Student: How does a binder hold a surface that mixes acidic side chains, exposed backbone and small hydrophobic patches? The target is 3-dehydroquinate dehydratase from Thermus thermophilus.

Target sequence: MVLILNGPNLNLLGRREPEVYGRTTLEELEALCEAWGAELGLGVVFRQTNYEGQLIEWVQQAHQEGFLAIVLNPGALTHYSYALLDAIRAQPLPVVEVHLTNLHAREEFRRHSVTAPACRGIVSGFGPLSYKLALVYLAETLEVGGEGF

Starting minibinder, 78 residues: GEEEKAERILAKATYRRKRILYAAFQNHAYRVARAAGHDPLNEVDFSRKNFLRFIVSYAREKAGPDGDPDKLLALLDQ

Predicted complex (target, then binder):
């Protein structure tokens, strides 16, 4: 299974600034990611928090909980959370960073990702499809070991 | 029994179709565990026995009340 983590304010997706972030709600995005994952042969767990500490703990605990990889939209934490960067580095799973918007088409302070250097890669600017593209990458590269069918 | 029906579905399925079924099962099993108050992934029942029960249930949901294996497998190709 893949863990999809969403940082602060993503609970407001679809309602907040729909011209910027789109009209898909977080609940709809969860359903899309589950369906995309299943079609790719990947089970998906989808979580969101407004608390930096909770996001850090989920990143730290994902491997021992039994996940194979993390897809991470850190929200605004992307731009300033060295604590989240350190959490990503401290655990063995690959992390794919995702963003709904193209960070390079936004304000200067949003163009820098503090967390990306610890991630396997970044997918930015394709709305909900940023999550799908991350799942496609993981489906191609993860060893879903011990496939006892 | 019903487990024999699920085993027949798996025997007919390509590797890709088996992976799709198993991913759908993982999503279902997590939702059931979470609803019962078992949040951590390591508390979820991912056993083969639970997978076979899921396949029977899923076939009835997607392919009609008799859970036709051929209809289910054809739907997975879409």
């Amino acid at each position: 299974m893949v863990l999809i983590l969403n940082g602060p304010n993503l609970n407001l997706l679809g309602r907040r600034e729909p011209e910027v972030y789109g009209r898909t709600t977080l609940e709809e995005l969860e359903a899309l990611c589950e369906a995309w994952g299943a079609e790719l042969g990947l089970g998906v767990v989808f979580r969101q928090t407004n608390y930096e500490g909770q996001l850090i703990e989920w990143v730290q605990q994902a491997h021992q909980e039994g996940f194979l990889a993390i897809v991470l939209n850190p929200g605004a934490l992307t731009h300033y959370s060295y604590a989240l960067l350190d959490a990503i580095r401290a655990q063995p799973l690959p992390v794919v960073e995702v963003h709904l918007t193209n960070l390079h088409a936004r304000e200067e302070f949003r163009r820098h990702s503090v967390t990306a250097p610890a991630c396997r890669g970044i997918v930015s600017g394709f709305g909900p499809l940023s999550y799908k593209l991350a799942l496609v990458y993981l489906a191609e590269t993860l060893e879903v070991g011990g496939e006892g069918f | 029994g019903e487990e024999e029906k699920a085993e027949r579905i798996l025997a007919k399925a390509t590797y890709r179709r088996k992976r799709i079924l198993y991913a759908a099962f993982q999503n279902h099993a997590y939702r059931v565990a979470r609803a019962a108050g078992h949040d951590p992934l390591n508390e979820v029942d991912f056993s083969r026995k639970n997978f076979l029960r899921f396949i029977v249930s899923y076939a009835r949901e997607k392919a009609g009340p008799d859970g036709d294996p051929d209809k289910l497998l054809a739907l997975l190709d879409q």

Tutor: It has to cover nonpolar atoms while finding partners for the polar groups it buries. All structures and binding effects here are computed predictions, not laboratory measurements.

Student: Gain, loss or no change from the binder edits Arg19→Val/Tyr22→Leu?

Tutor: A large predicted loss. Both original residues lie against target Phe149, and Arg19 hydrogen-bonds to the backbone of target Gly41. The edited binder has no reliable placement, and neither edit can be blamed alone. The starting design stays.

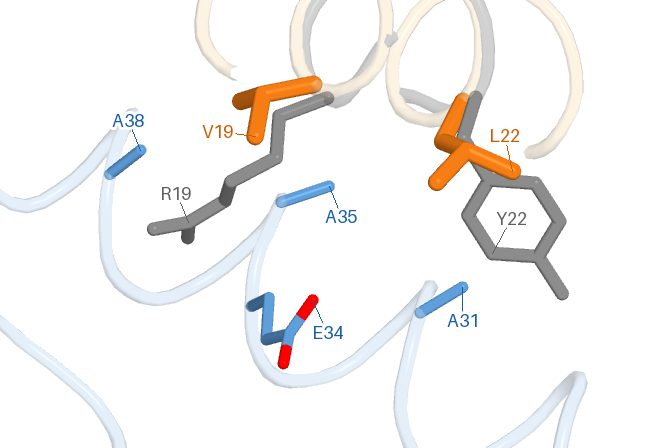
Arg19→Val/Tyr22→Leu, with the old binder overlaid on the new pose: old side chains gray, new ones orange, and target Ala31, Glu34, Ala35 and Ala38 blue. Throughout, dashed lines are the polar contacts of just the one model drawn; a bond that most other predictions lack is treated as absent in the text.

Student: Does Ala23→Val weaken or strengthen the grip?

Tutor: It greatly weakens the predicted grip and is dropped. Ala23 nestles against target Ala38, Gly41 and Leu42, whereas valine yields no dependable pose. Its branched side chain probably needs too much room.

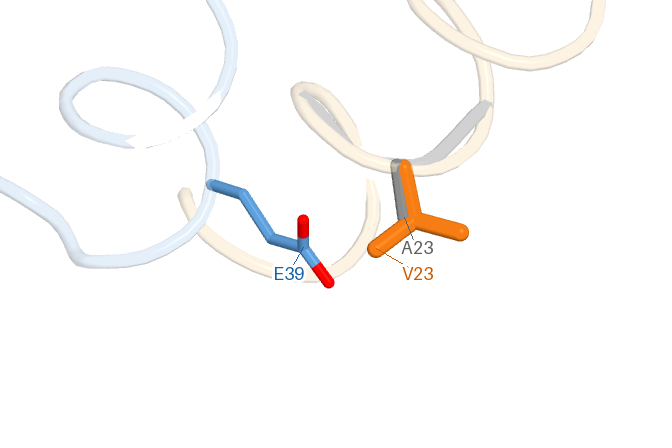
Ala23→Val, with the old binder overlaid on the new pose, near target Glu39.

Student: Is Tyr15→Glu/Asn50→Ser bad news for binding?

Tutor: No, the prediction is good news, making this the best design so far. Tyr15 rests on target Phe149, which glutamate only grazes. Position 50 has no lasting target contact either way. These contacts don't explain the gain.

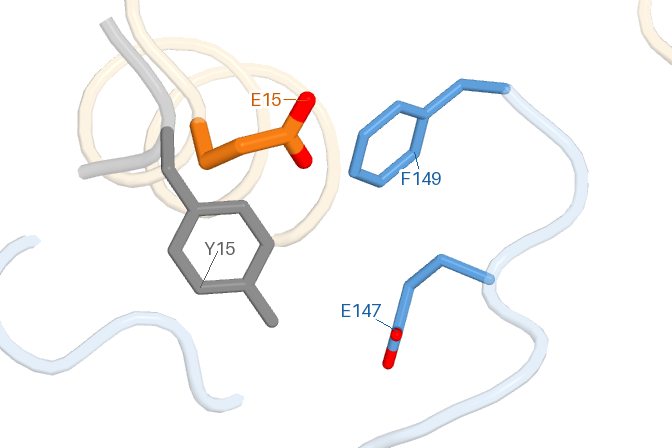
Tyr15→Glu beside target Glu147 and Phe149.

Student: Would you expect Ala24→Lys to help that design engage the target?

Tutor: Yes, it is predicted to help, and it carries forward. Both residues merely brush target Ala38. A positive charge might suit this acidic neighbourhood, but no new salt bridge supports that guess.

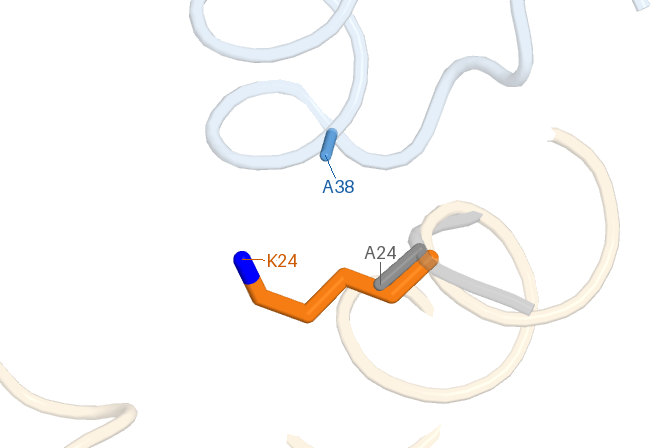
Ala24→Lys beside target Ala38.

Student: How would binding shift with Lys24→His/Pro40→His?

Tutor: It is predicted to strengthen, giving the best design so far. His24 settles against target Ala38, which lysine only skims, while loop position 40 remains at the fringe of target Arg47 and Glu65. Binder Arg31 loses its packing against target Glu34. The closer fit at 24 may help, but this pair doesn't separate the edits.

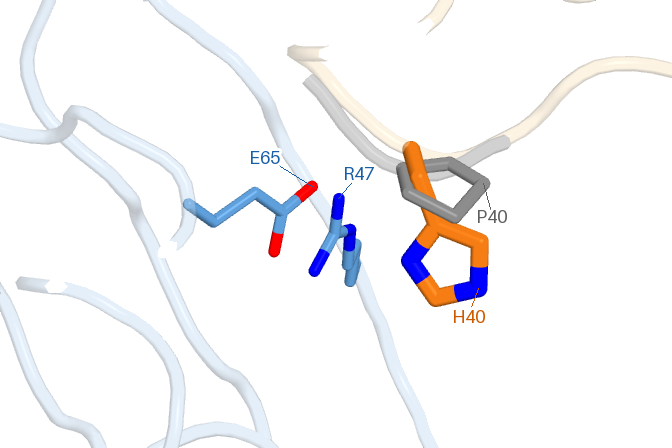
Pro40→His beside target Arg47 and Glu65.

Student: Gain, loss or no change from His24→Lys/Asp39→Pro?

Tutor: Essentially no predicted change, so neither is kept. Lysine loosens the contact with target Ala38, while proline preserves position 39's backbone hydrogen bond to target Arg47. Binder Gln26 loses its hydrogen bond to target Gly43, though new packing against target Glu34 and Phe149 may compensate.

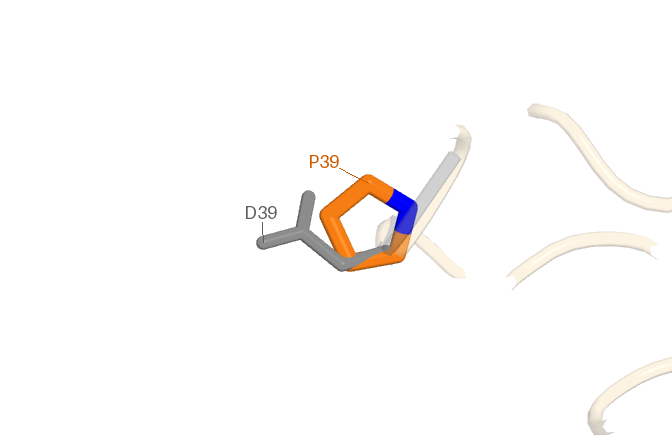
Asp39→Pro, with no target residue near enough to show.

Student: Does Arg31→Asn/His40→Arg weaken or strengthen the grip?

Tutor: Neither, the modelled grip is about the same, and the pair is left behind. Asn31 gives up arginine's salt bridges to target Glu30 and Glu34. Arg40 sits closer to target Glu65 than histidine does, and binder Asn42 gains a backbone hydrogen bond there. These changes may offset each other.

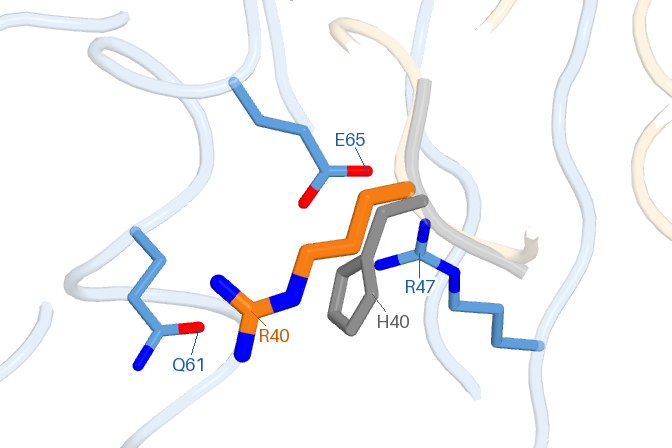
His40→Arg beside target Arg47, Gln61 and Glu65.

Student: Is Leu41→Ile bad news for binding?

Tutor: Neither good nor bad in the prediction, so leucine stays. Both isomers fit against target Met1, Glu65, Gly66 and Phe67 and make a backbone hydrogen bond to Glu65. This patch apparently accepts either hydrophobic shape.

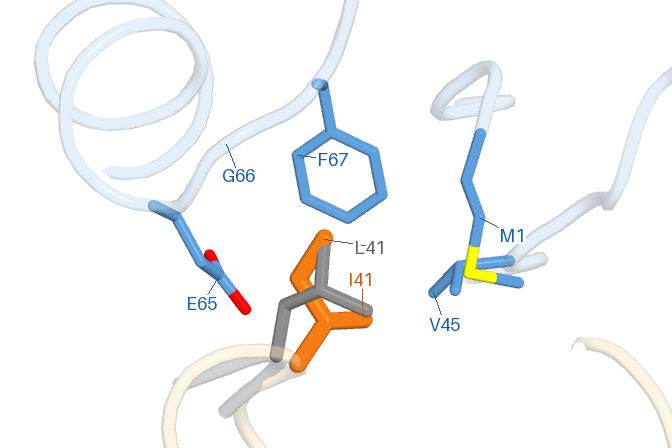
Leu41→Ile among target Met1, Val45, Glu65, Gly66 and Phe67.

Student: Would you expect Ala23→Val to help in the best design so far?

Tutor: No, it is predicted to hinder engagement severely and is dropped again. Valine reaches the same target residues as alanine, Ala38, Gly41 and Leu42. However, binder His24 loses its hold on target Ala38, and binder Gln26 lets go of target Gly43. The extra bulk probably props the helix away.

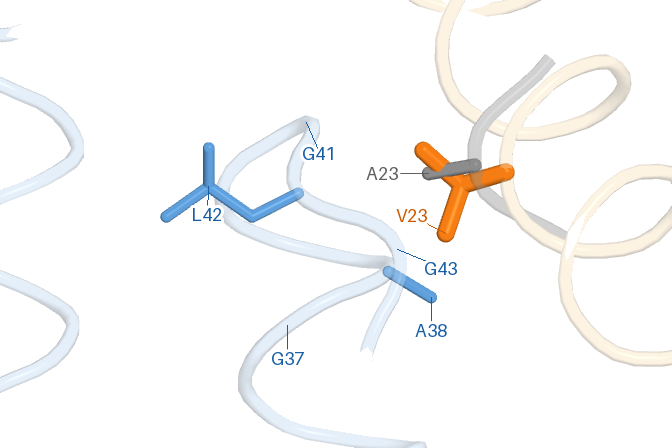
Ala23→Val against target Gly37, Ala38, Gly41, Leu42 and Gly43.

Student: How would binding shift with Tyr30→Leu?

Tutor: Predicted binding weakens greatly, so tyrosine stays. Leucine keeps the contact with target Val45 and adds target Met1, but binder Asn27 stops packing against target Glu34, and binder Arg31 loses both salt bridges. The broad aromatic ring may help seat the whole helix.

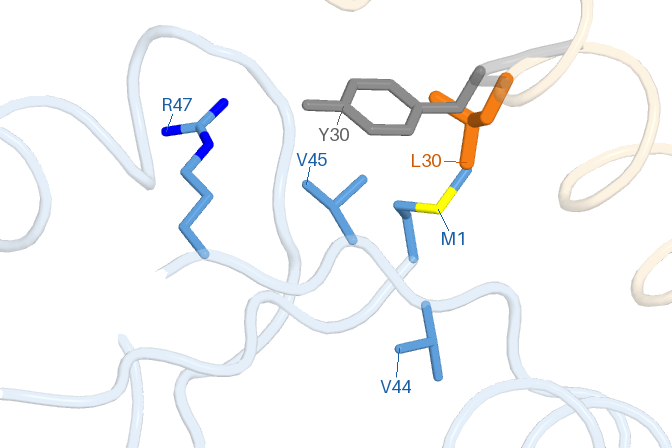
Tyr30→Leu beside target Met1, Val44, Val45 and Arg47.

Student: Gain, loss or no change from Ala11→Ser/Glu15→Tyr?

Tutor: No real change is predicted, and neither is kept. Position 11 has no persistent target contact either way. Tyr15 regains close contact with target Phe149, and binder Arg19 bonds to target Gly41 again, while binder Leu41 slips off target Met1. This cautions against crediting the earlier gain to Glu15 alone.

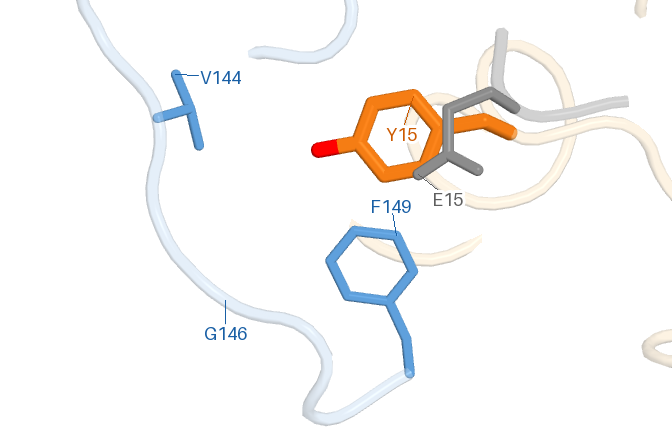
Glu15→Tyr beside target Val144, Gly146 and Phe149.

Student: Does Ala23→Leu/His24→Val weaken or strengthen the grip?

Tutor: It sharply weakens the predicted grip, and both are discarded. The old pair covers target Ala38, with Ala23 also meeting target Gly41 and Leu42. The new binder has no trustworthy pose. Crowding at 23 would agree with both Ala23→Val designs, although Val24 may contribute.

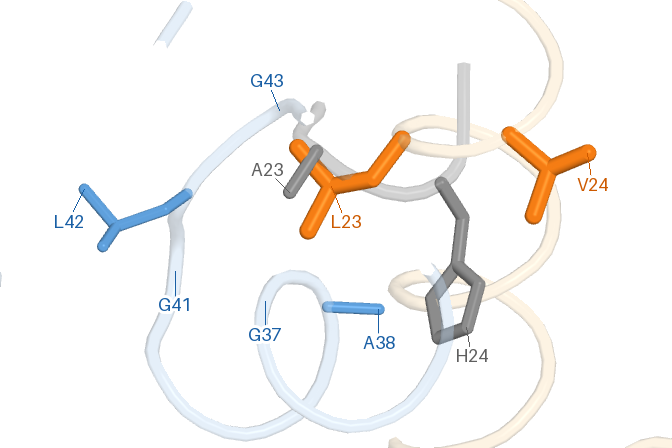
Ala23→Leu/His24→Val, with the old binder overlaid on the new pose, near target Ala38, Gly41 and Leu42.

Student: Is Leu10→Met/Pro65→Asp bad news for binding?

Tutor: Yes, predicted binding falls, so neither is kept. Met10 loses leucine's faint touch on target Phe149, and binder position 65 has no stable target contact before or after. Binder Glu15 ends up near target Glu147, a like charge, and binder Lys18 leaves Phe149. The cause remains unclear.

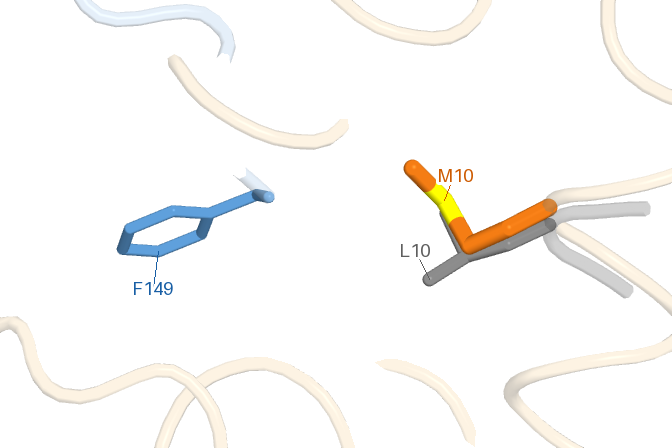
Leu10→Met near target Phe149.

Student: Would you expect Leu10→Met/His40→Asn to help?

Tutor: No, modelled engagement seems unaffected, and the pair is not adopted. Glancing contacts become closer ones, Met10 with target Phe149 and Asn40 with target Glu65. The like-charge approach and the lost Lys18 contact recur, so they hardly explain the previous loss. Suspicion falls on Pro65→Asp, without proof.

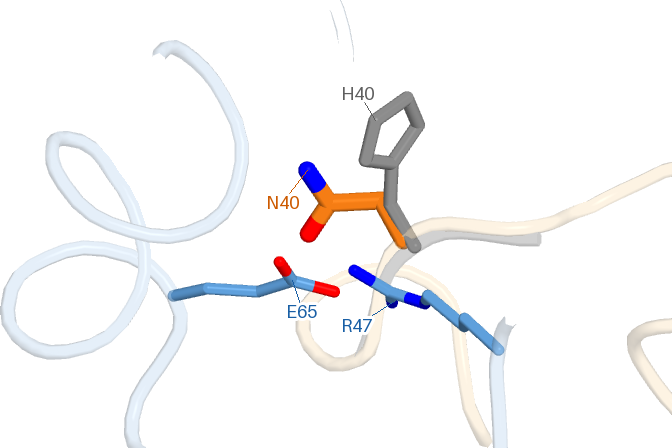
His40→Asn beside target Arg47 and Glu65.

Student: How would binding shift with Asn42→Leu/Leu72→Ile?

Tutor: It probably weakens, though the prediction is uncertain, and both are dropped. Leu42 presses on target Glu65, which asparagine scarcely reaches, while position 72 stays outside the interface. Covering a charged residue with a hydrophobic one could be costly, but the contacts don't settle it.

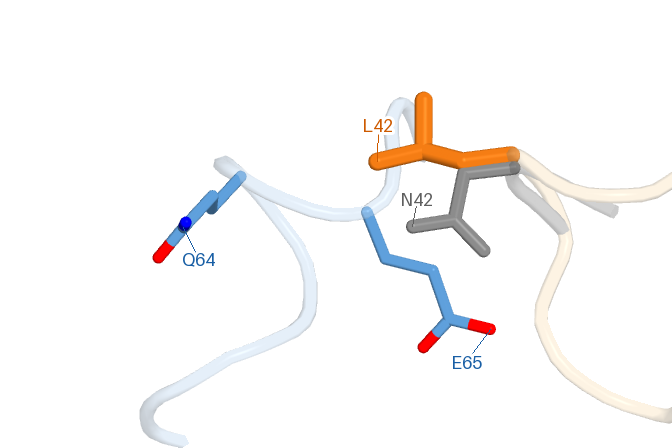
Asn42→Leu beside target Gln64 and Glu65.

Student: Gain, loss or no change from Gln26→Asn?

Tutor: A predicted loss, so glutamine stays. Gln26 lies against target Met1 and Gly43 and hydrogen-bonds to the Gly43 backbone. Asparagine, one carbon shorter, keeps only Met1, and binder Lys18 and Tyr22 leave target Phe149. Reach probably matters beyond the hydrogen bond, which His24→Lys/Asp39→Pro loses without evident cost.

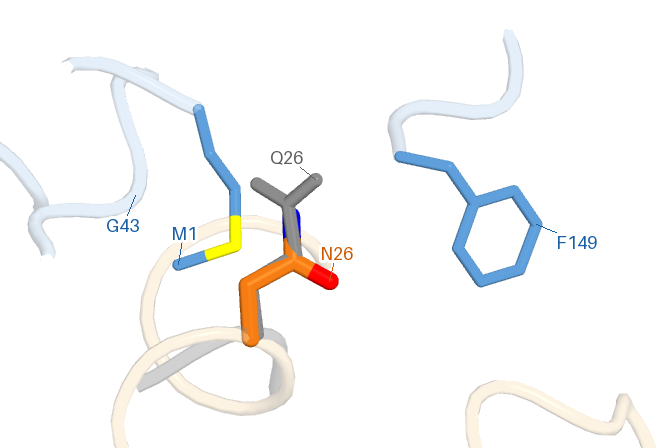
Gln26→Asn beside target Met1, Gly43 and Phe149.

Student: Does His40→Pro weaken or strengthen the grip?

Tutor: It slightly weakens the predicted grip, so histidine stays. Both only graze target Arg47 and Glu65, but with proline, neighbouring binder Leu41 loses its backbone hydrogen bond to Glu65. Proline's rigid ring may restrict how the loop settles.

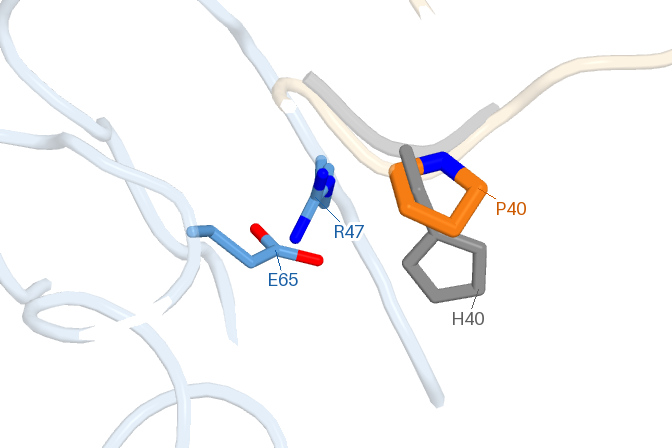
His40→Pro beside target Arg47 and Glu65.

Student: Which design is best overall?

Tutor: The one carrying Tyr15→Glu/Ala24→His/Pro40→His/Asn50→Ser. It is predicted to bind far better than the start, with a confidently modelled interface.

Its sequence: GEEEKAERILAKATERRKRILYAHFQNHAYRVARAAGHDHLNEVDFSRKSFLRFIVSYAREKAGPDGDPDKLLALLDQ

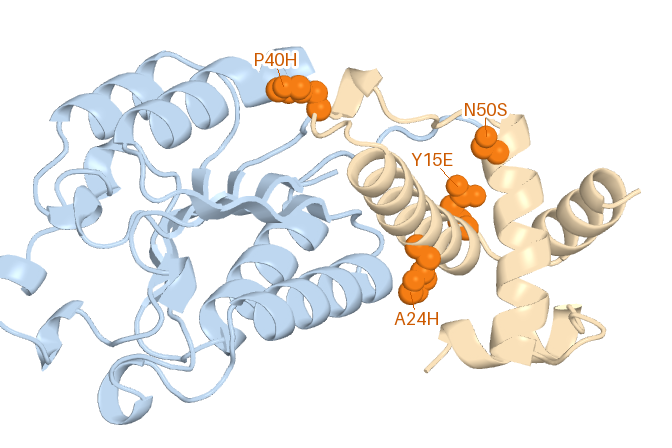
The final complex, with the target pale blue, the binder pale orange and side chains that differ from the start as orange spheres.

Student: What does this target want from a binder?

Tutor: The predictions favor a closely seated second helix. It carries a small alanine at 23 against target Ala38, Gly41 and Leu42, a long amide at 26 reaching target Gly43, and tyrosine at 30 over target Val45. Binder His24 covers target Ala38, and binder Asn27 bonds to the backbone of target Glu34 and Val44.

Around that core, binder Lys18, Arg19, Tyr22 and Phe51 gather on target Phe149. Binder Arg31 and Arg34 pair with target glutamates, though Arg31 appears replaceable alongside Arg40. In the binder's loop, the predictions accept leucine or isoleucine at 41 and slightly favor histidine over proline at 40.

They argue against enlarging position 23, shortening 26, putting leucine at 30, or replacing Arg19 and Tyr22 together with smaller aliphatic residues.